# Exploring a minibinder's interface with a putative pterin-4-alpha-carbinolamine dehydratase

The target is a putative pterin-4-alpha-carbinolamine dehydratase from Nostocales.

Target sequence: MTAHKLNEMEIAQALKSLPGWQVQGGKLSKEYQFRDFATALGWMVKVGVYADTLGHHPEWFNVYNKVVVNLATHDLGNVISNLDVELARKMEESF

Starting binder sequence: NEERYVRRIRREYLRRLREEGVSDVEVTVELVRSSGENLAVMIARRRGRVVSVMLVPYSEDDLR

A model of the two together, with the target as the first chain:
């Protein structure tokens, strides 16, 4: 899958199907809350295997049972791309 | 350079941890290079227990 920049209308359309996601600091962002640290880490591993297969990884920060996700595509100039939306969808599917 | 990048992301990680009420931690930073994306892997431990993990993709441009 080849990355391409999404415009504001495409991002707005994608957000309609991504509950709790928003654009923050030019990135596609969401904060996830889990039952405990082990559950949060396990979810990150599952999504991480998919991200590795896709060749596109999130910036994510875990502390205890919380994971803060930021998605952007550096190779396109730190913009939101179709791959960022694909990752966000996988995160939702795996939550 | 690499040392400068590591110092910057460690400082940013510690700041974010403080915002979450996390202090008195030992932080390790490892830069993992691969044929795919490179990842900065950051781990915070308090009294030997892992309490936080942060992963950030980086490029060679970030190391300048």
């Amino acid at each position: 899958m080849t990355a391409h920049k999404l415009n504001e209308m495409e991002i707005a359309q994608a957000l309609k199907s991504l509950p709790g996601w928003q654009v923050q600091g030019g990135k596609l962002s969401k904060e996830y809350q889990f039952r405990d640290f082990a559950t949060a880490l396990g979810w990150m591993v599952k999504v991480g295997v998919y991200a590795d297969t896709l060749g596109h990884h999130p910036e994510w920060f875990n502390v205890y049972n919380k994971v803060v996700v930021n998605l952007a595509t550096h190779d396109l100039g730190n913009v939101i791309s179709n791959l960022d939306v694909e990752l966000a969808r996988k995160m939702e599917e795996s939550f | 350079n690499e040392e400068r990048y590591v110092r910057r992301i460690r400082r940013e990680y510690l700041r974010r941890l403080r915002e979450e009420g996390v202090s008195d931690v030992e932080v390790t930073v490892e830069l993992v290079r691969s044929s795919g994306e490179n990842l900065a892997v950051m781990i915070a431990r308090r009294r030997g227990r892992v309490v936080s993990v942060m992963l950030v993709p980086y490029s060679e441009d970030d190391l300048r």

Every structure and outcome described here is a model's prediction, and none comes from an experiment.

## The binder strand beside target Trp60

Binder Leu55 shares a backbone hydrogen bond with target Trp60 and rests against that residue. Is Leu55→Met harmful or helpful to the complex?

It is predicted to help greatly, and this variant becomes the template, the best design so far, on which further mutations are made. Met55 keeps the backbone bond but loses the packing. Elsewhere, binder Ser34 and Ser35 gain hydrogen bonds to target Asp52, while binder Glu37 stops packing against target His57. Flexible methionine may let the binder settle closer to Asp52.

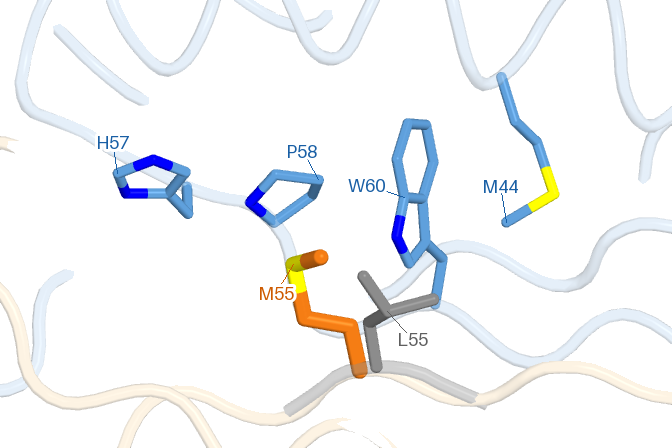
Leu55→Met, with the old side chain in gray, the new one in orange, and target Met44, His57, Pro58 and Trp60 in blue. Dashes in these pictures mark polar contacts in a single prediction; the text goes by what most predictions agree on, which may be fewer bonds.

Next door, binder Met54 lies against target Phe61. Which binds more strongly, the Met54→Ser variant or the template?

The template does, by prediction. Ser54 still touches Phe61 and adds a hydrogen bond to the backbone of target Trp60. In these surroundings, that bond may not repay the loss of methionine's nonpolar bulk.

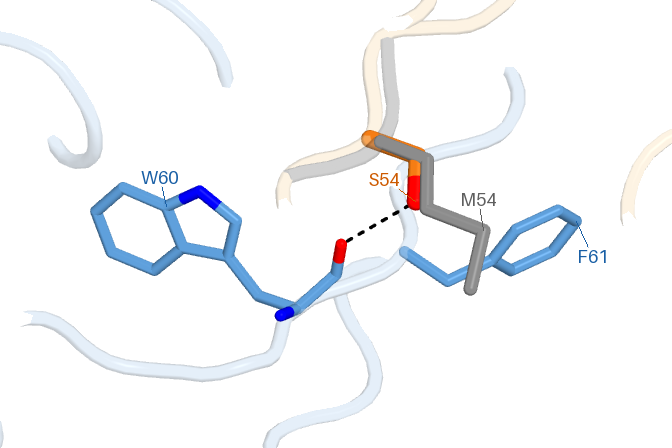
Met54→Ser beside target Trp60 and Phe61.

## The helix over target Phe61

Binder Arg16 and Glu20 both touch target Phe61, and Glu20 also meets target Val63 and forms a salt bridge with Lys66. Binder Glu37 touches target His56 and hydrogen-bonds to His57. What should we expect from Arg16→Leu + Glu20→Tyr + Glu37→Tyr?

Predicted binding is greatly impaired. Leu16 stays on Phe61, Tyr20 contacts target Phe61, Val63 and Val68 and bonds to Glu31, and Tyr37 leans on His57. However, the salt bridge disappears, along with the hydrogen bonds to target His57 and Asp52. These polar losses plausibly outweigh the new contacts.

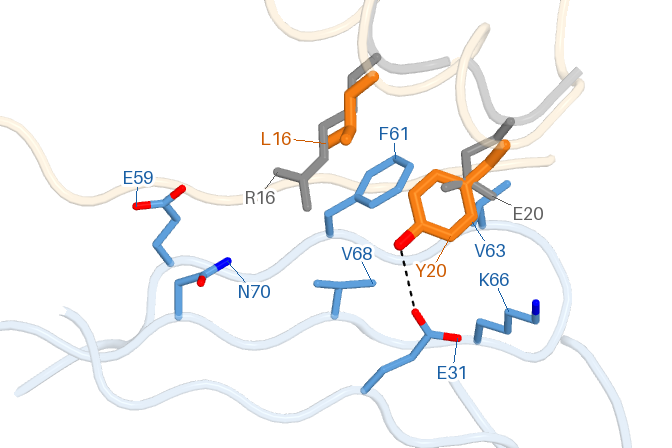
Glu20→Tyr and Arg16→Leu near target Glu31, Phe61, Val63, Lys66 and Val68.

Binder Leu17 also sits against target Phe61. Is binding impaired by Leu17→Ile?

No, it is predicted to be preserved, though without a gain the template keeps leucine. Ile17 touches the same ring, suggesting that either nonpolar shape fits.

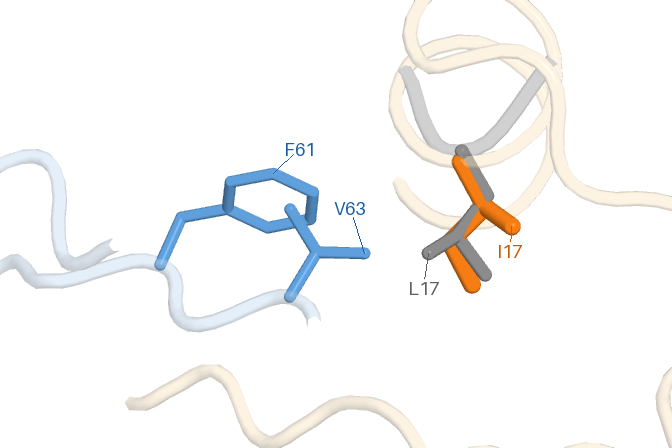
Leu17→Ile beside target Phe61 and Val63.

Now consider a charged side chain in place of that same leucine on target Phe61. Does Leu17→Arg improve complementarity?

No, computed binding worsens sharply, and the binder cannot be placed reliably on the target. Since leucine and isoleucine both serve here, the likely problem is burying a long, charged group in a nonpolar patch.

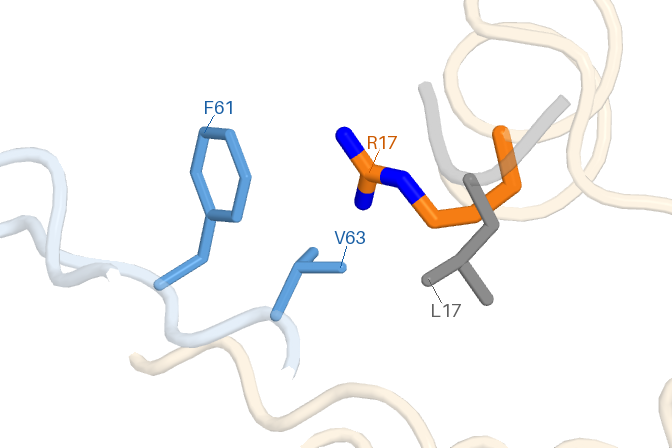
Leu17→Arg with target Phe61 and Val63.

## Around target Phe37 and His57

Binder Val50 nestles against target Phe37. Does Val50→Phe help or harm the complex?

It does considerable harm in the prediction. Phe50 still meets Phe37, but neighboring binder Val51 loses its backbone bond to target Tyr64, and binder Ser34 and Ser35 each lose a contact with target Asp52. The larger ring may wedge the partners apart.

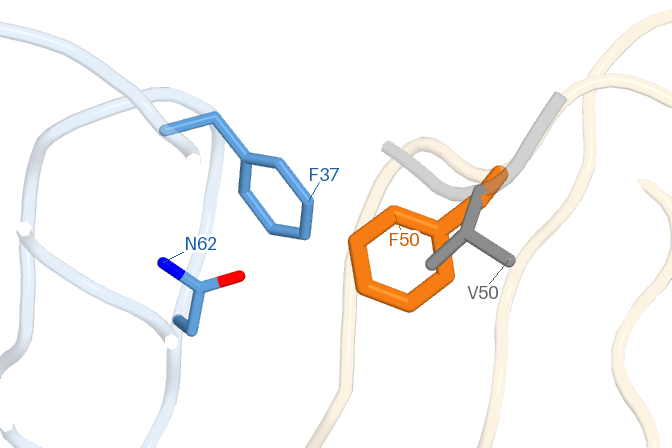
Val50→Phe near target Phe37 and Asn62.

This step changes binder Val50, on target Phe37, together with binder Glu37, on target His56 and His57, and binder Asn38, which has no lasting target contact. How does Glu37→Gln + Asn38→Leu + Val50→Ile rank against the template?

Their predicted binding looks equivalent, so the template stands. Ile50 keeps the Phe37 contact, and Leu38 finds no steady partner. Gln37 packs against His57 and retains the bond to its backbone, but gives up His56 and the His57 side-chain bond. Binder Ser34 gains a bond to His57, so losses and gains may balance.

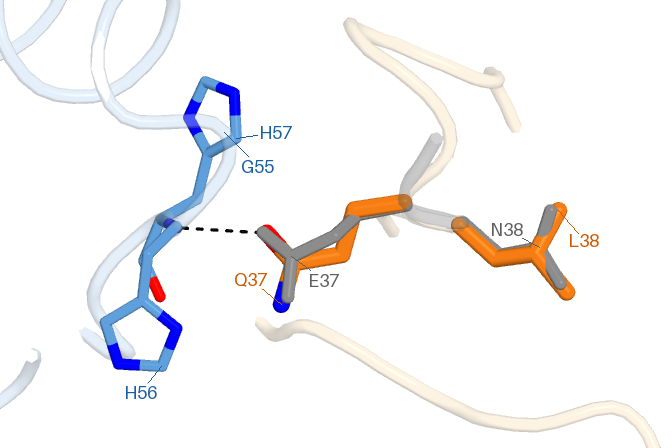
Glu37→Gln and Asn38→Leu near target Gly55, His56 and His57.

## The paired strands and their flanks

Binder Ser52 bonds to the backbone of target Asn62 and touches Val63. Binder Glu37 holds target His56 and His57, binder Arg46 only grazes target Tyr64, and binder Met54 covers target Phe61. What is the likely outcome of Glu37→Met + Arg46→Lys + Ser52→Pro + Met54→Glu?

Binding is expected to be far weaker, and no dependable arrangement of the complex emerges. Proline may distort the strand, and glutamate may suit Phe61 poorly, but this step cannot separate the causes.

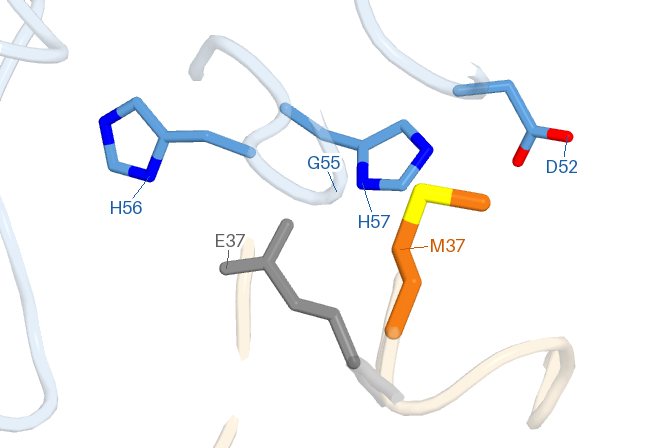
Glu37→Met, with the variant laid onto the template's pose, near target Asp52, His56 and His57.

Binder Val51 and Val53 pair their backbones with target Tyr64 and Asn62, respectively, while binder Arg16 and Met54 touch target Phe61. Does Arg16→Trp + Val51→Thr + Val53→Thr + Met54→Trp impair binding?

Yes, severely in the model, which leaves the binder's position uncertain. Two tryptophans might crowd Phe61, and the threonines might bring hydroxyl groups into poorly hydrated spots.

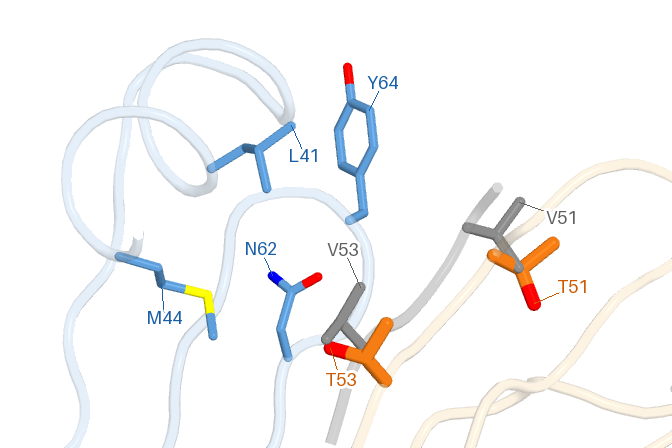
Val53→Thr and Val51→Thr with target Leu41, Met44, Asn62 and Tyr64.

Binder Pro57 fits against target His57, Pro58 and Glu59, and binder Glu37 bonds to the same histidine. Binder Tyr13 and Arg16 rest on target Phe61. Does Tyr13→Arg + Arg16→Ile + Glu37→Asn + Pro57→Lys improve the fit?

No, predicted binding becomes much worse. There is no trustworthy structure to read contacts from, though disturbing two contact patches at once is a plausible cause.

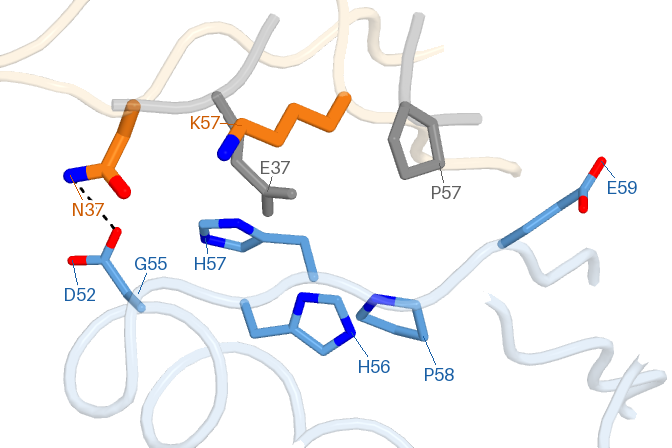
Pro57→Lys and Glu37→Asn near target His56, His57, Pro58 and Glu59.

Binder Ser34 bonds to target Asp52, binder Val50 touches target Phe37, and binder Met55 pairs with target Trp60. Is Ser34→Val + Val50→Pro + Met55→Thr helpful or harmful?

It is computed to be harmful. Val34 trades the Asp52 bond for packing on target His57, Pro50 lets go of Phe37, and binder Val53 loses one bond to target Asn62. Thr55 keeps the backbone pairing, and binder Arg16 gains a salt bridge to target Glu59, but this apparently cannot make up for the lost anchors.

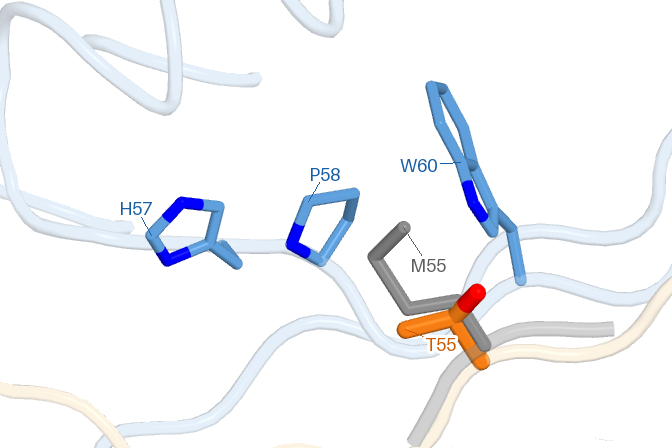
Met55→Thr beside target His57, Pro58 and Trp60.

## The binder's loops, helix and pairing strand

Binder Asp61 lies in a loop and makes no persistent contact with the target. Which binds more strongly, the Asp61→Glu variant or the template?

Neither stands out in the prediction, and the template is unchanged. Glu61 also lacks a steady partner, so a longer side chain with the same charge probably matters little.

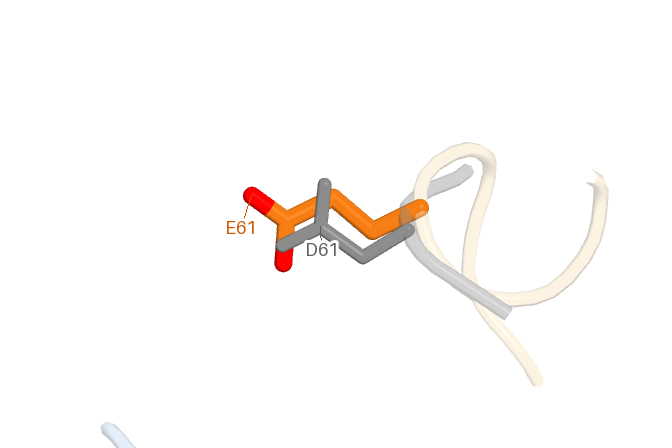
Asp61→Glu, with no target residue close enough to be drawn.

Binder Tyr13 and Met54 touch target Phe61, binder Ser35 bonds to and rests against target Asp52, and binder Val56 meets target Glu59. What outcome would you expect for Tyr13→Leu + Ser35→Ala + Met54→Ser + Val56→Lys?

Predicted binding improves, and all four mutations enter the template. Leu13 stays on Phe61, Ala35 touches Asp52 without hydrogen bonds, and Ser54 bonds to the backbone of target Asn62. Lys56 lies against Glu59, where opposite charges may help, although no salt bridge appears. Contact with target Val63 passes from binder Ser52 to Leu17, and binder Val53 loses its backbone-to-backbone bond with Asn62.

Met54→Ser is unfavorable alone, so its companions may either change its role or outweigh its cost. The credit belongs to the combination.

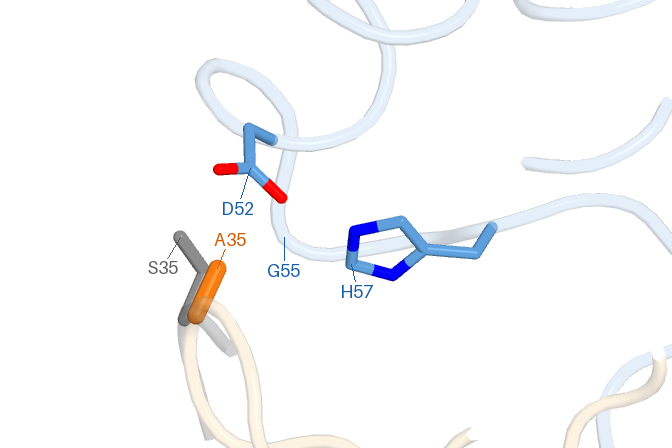
Ser35→Ala near target Asp52, Gly55 and His57.

In this template, binder Arg16 touches target Phe61, binder Lys56 and Pro57 cover target His57 through Glu59, and binder Ser59 touches and bonds to target His74. Is binding impaired by Arg16→Val + Lys56→Tyr + Pro57→Phe + Ser59→Ile?

Yes, the predicted loss is large, with no convincing placement of the binder. The mutations remove two positive charges, a rigid proline and serine's hydroxyl, for which extra hydrophobic surface seems a poor substitute.

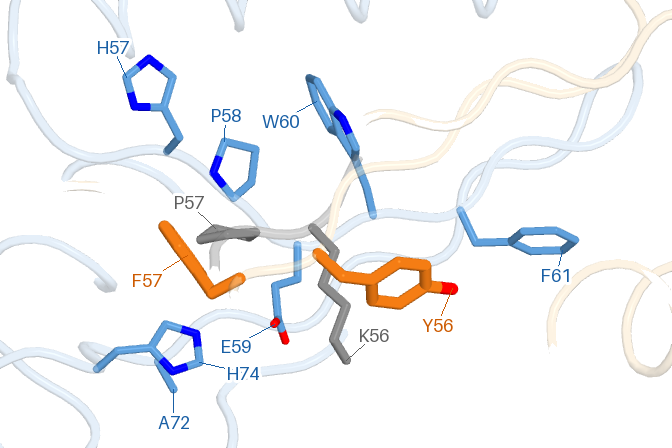
Pro57→Phe and Lys56→Tyr with target His57, Pro58, Glu59 and His74.

Binder Ser52 bonds to the backbone of target Asn62, while binder Arg16 and Lys56 rest on target Phe61 and Glu59, respectively. Does Arg16→Lys + Ser52→Val + Lys56→Leu make the surfaces more complementary?

No, modelled binding is far worse, and the binder docks differently. Lys16 now meets target Ala38 and Thr39, Val52 meets target Leu41, Met44 and Val45, and Leu56 meets target Phe37 and Tyr64. Making two polar strand residues nonpolar may remove features that specify the original alignment.

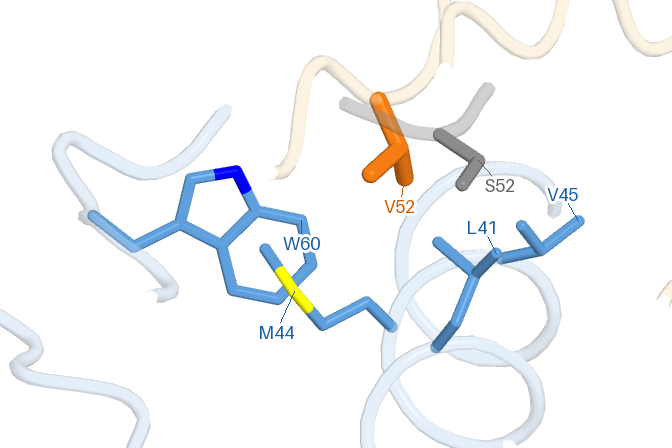
Ser52→Val, with the old binder laid onto the new pose, near target Leu41, Met44, Val45 and Trp60.

Binder Val51 packs against target Tyr64 and pairs with its backbone, whereas binder Asn38 and Asp61 have no regular target partners. Does Asn38→Lys + Val51→Leu + Asp61→Glu harm or help the complex?

It is predicted to help, and the variant becomes the template. Leu51 keeps both Tyr64 contacts, binder Val53 gains packing on target Leu41, and Lys38 and Glu61 remain without steady contacts. Leucine may seat the strand better, but it is never tested alone, and an indirect effect of the other mutations is possible.

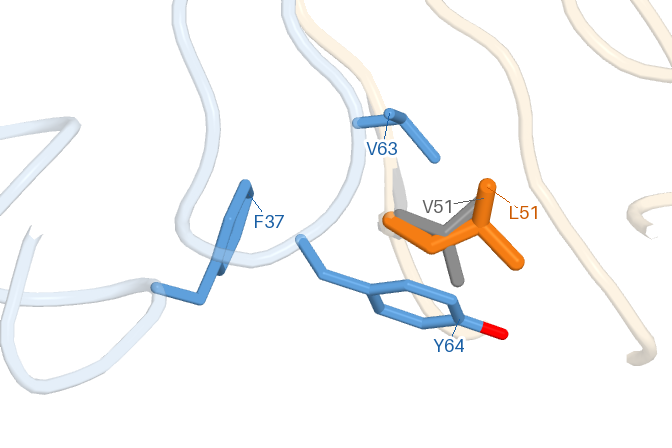
Val51→Leu beside target Phe37, Val63 and Tyr64.

## The whole interface

This last template is the best design overall, with a confidently modelled interface and far better predicted binding than the start. It carries Tyr13→Leu + Ser35→Ala + Asn38→Lys + Val51→Leu + Met54→Ser + Leu55→Met + Val56→Lys + Asp61→Glu.

Final binder sequence: NEERYVRRIRRELLRRLREEGVSDVEVTVELVRSAGEKLAVMIARRRGRVLSVSMKPYSEEDLR

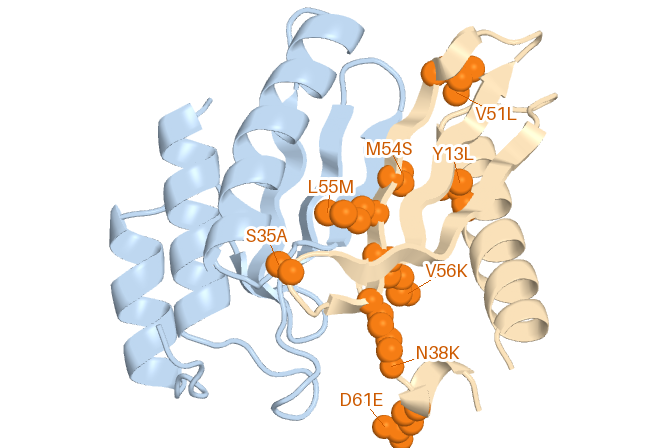
The final complex, with the target in pale blue, the binder in pale orange, and side chains that differ from the start as orange spheres.

The predictions favor a binder strand hydrogen-bonded along target Trp60 through Tyr64. Binder Leu51 and Met55 supply backbone pairing, with small, polar Ser52 and Ser54 bonding to target Asn62, although Ser54 succeeds only in combination. Met55, which ends up against target Pro58 and Trp60, is the one mutation shown to help alone. Binder position 50 suits a modest aliphatic side chain against target Phe37, and Lys56 and Pro57 fit beside target Glu59.

Over target Phe61 and Val63, the predictions favor nonpolar helix packing from binder Leu13 and a leucine or isoleucine at 17, flanked by Arg16 and an acidic Glu20 that reaches target Lys66. They also favor hydrogen-bonding groups at binder positions 34 and 37, facing target Asp52 and His57.

The clearest things to avoid in the binder are arginine at 17 and phenylalanine at 50. Proline at 50 or 52 and replacements of Arg16, Ser52 or Pro57 also accompany poorer predicted binding, but always alongside other mutations, so their individual costs remain uncertain.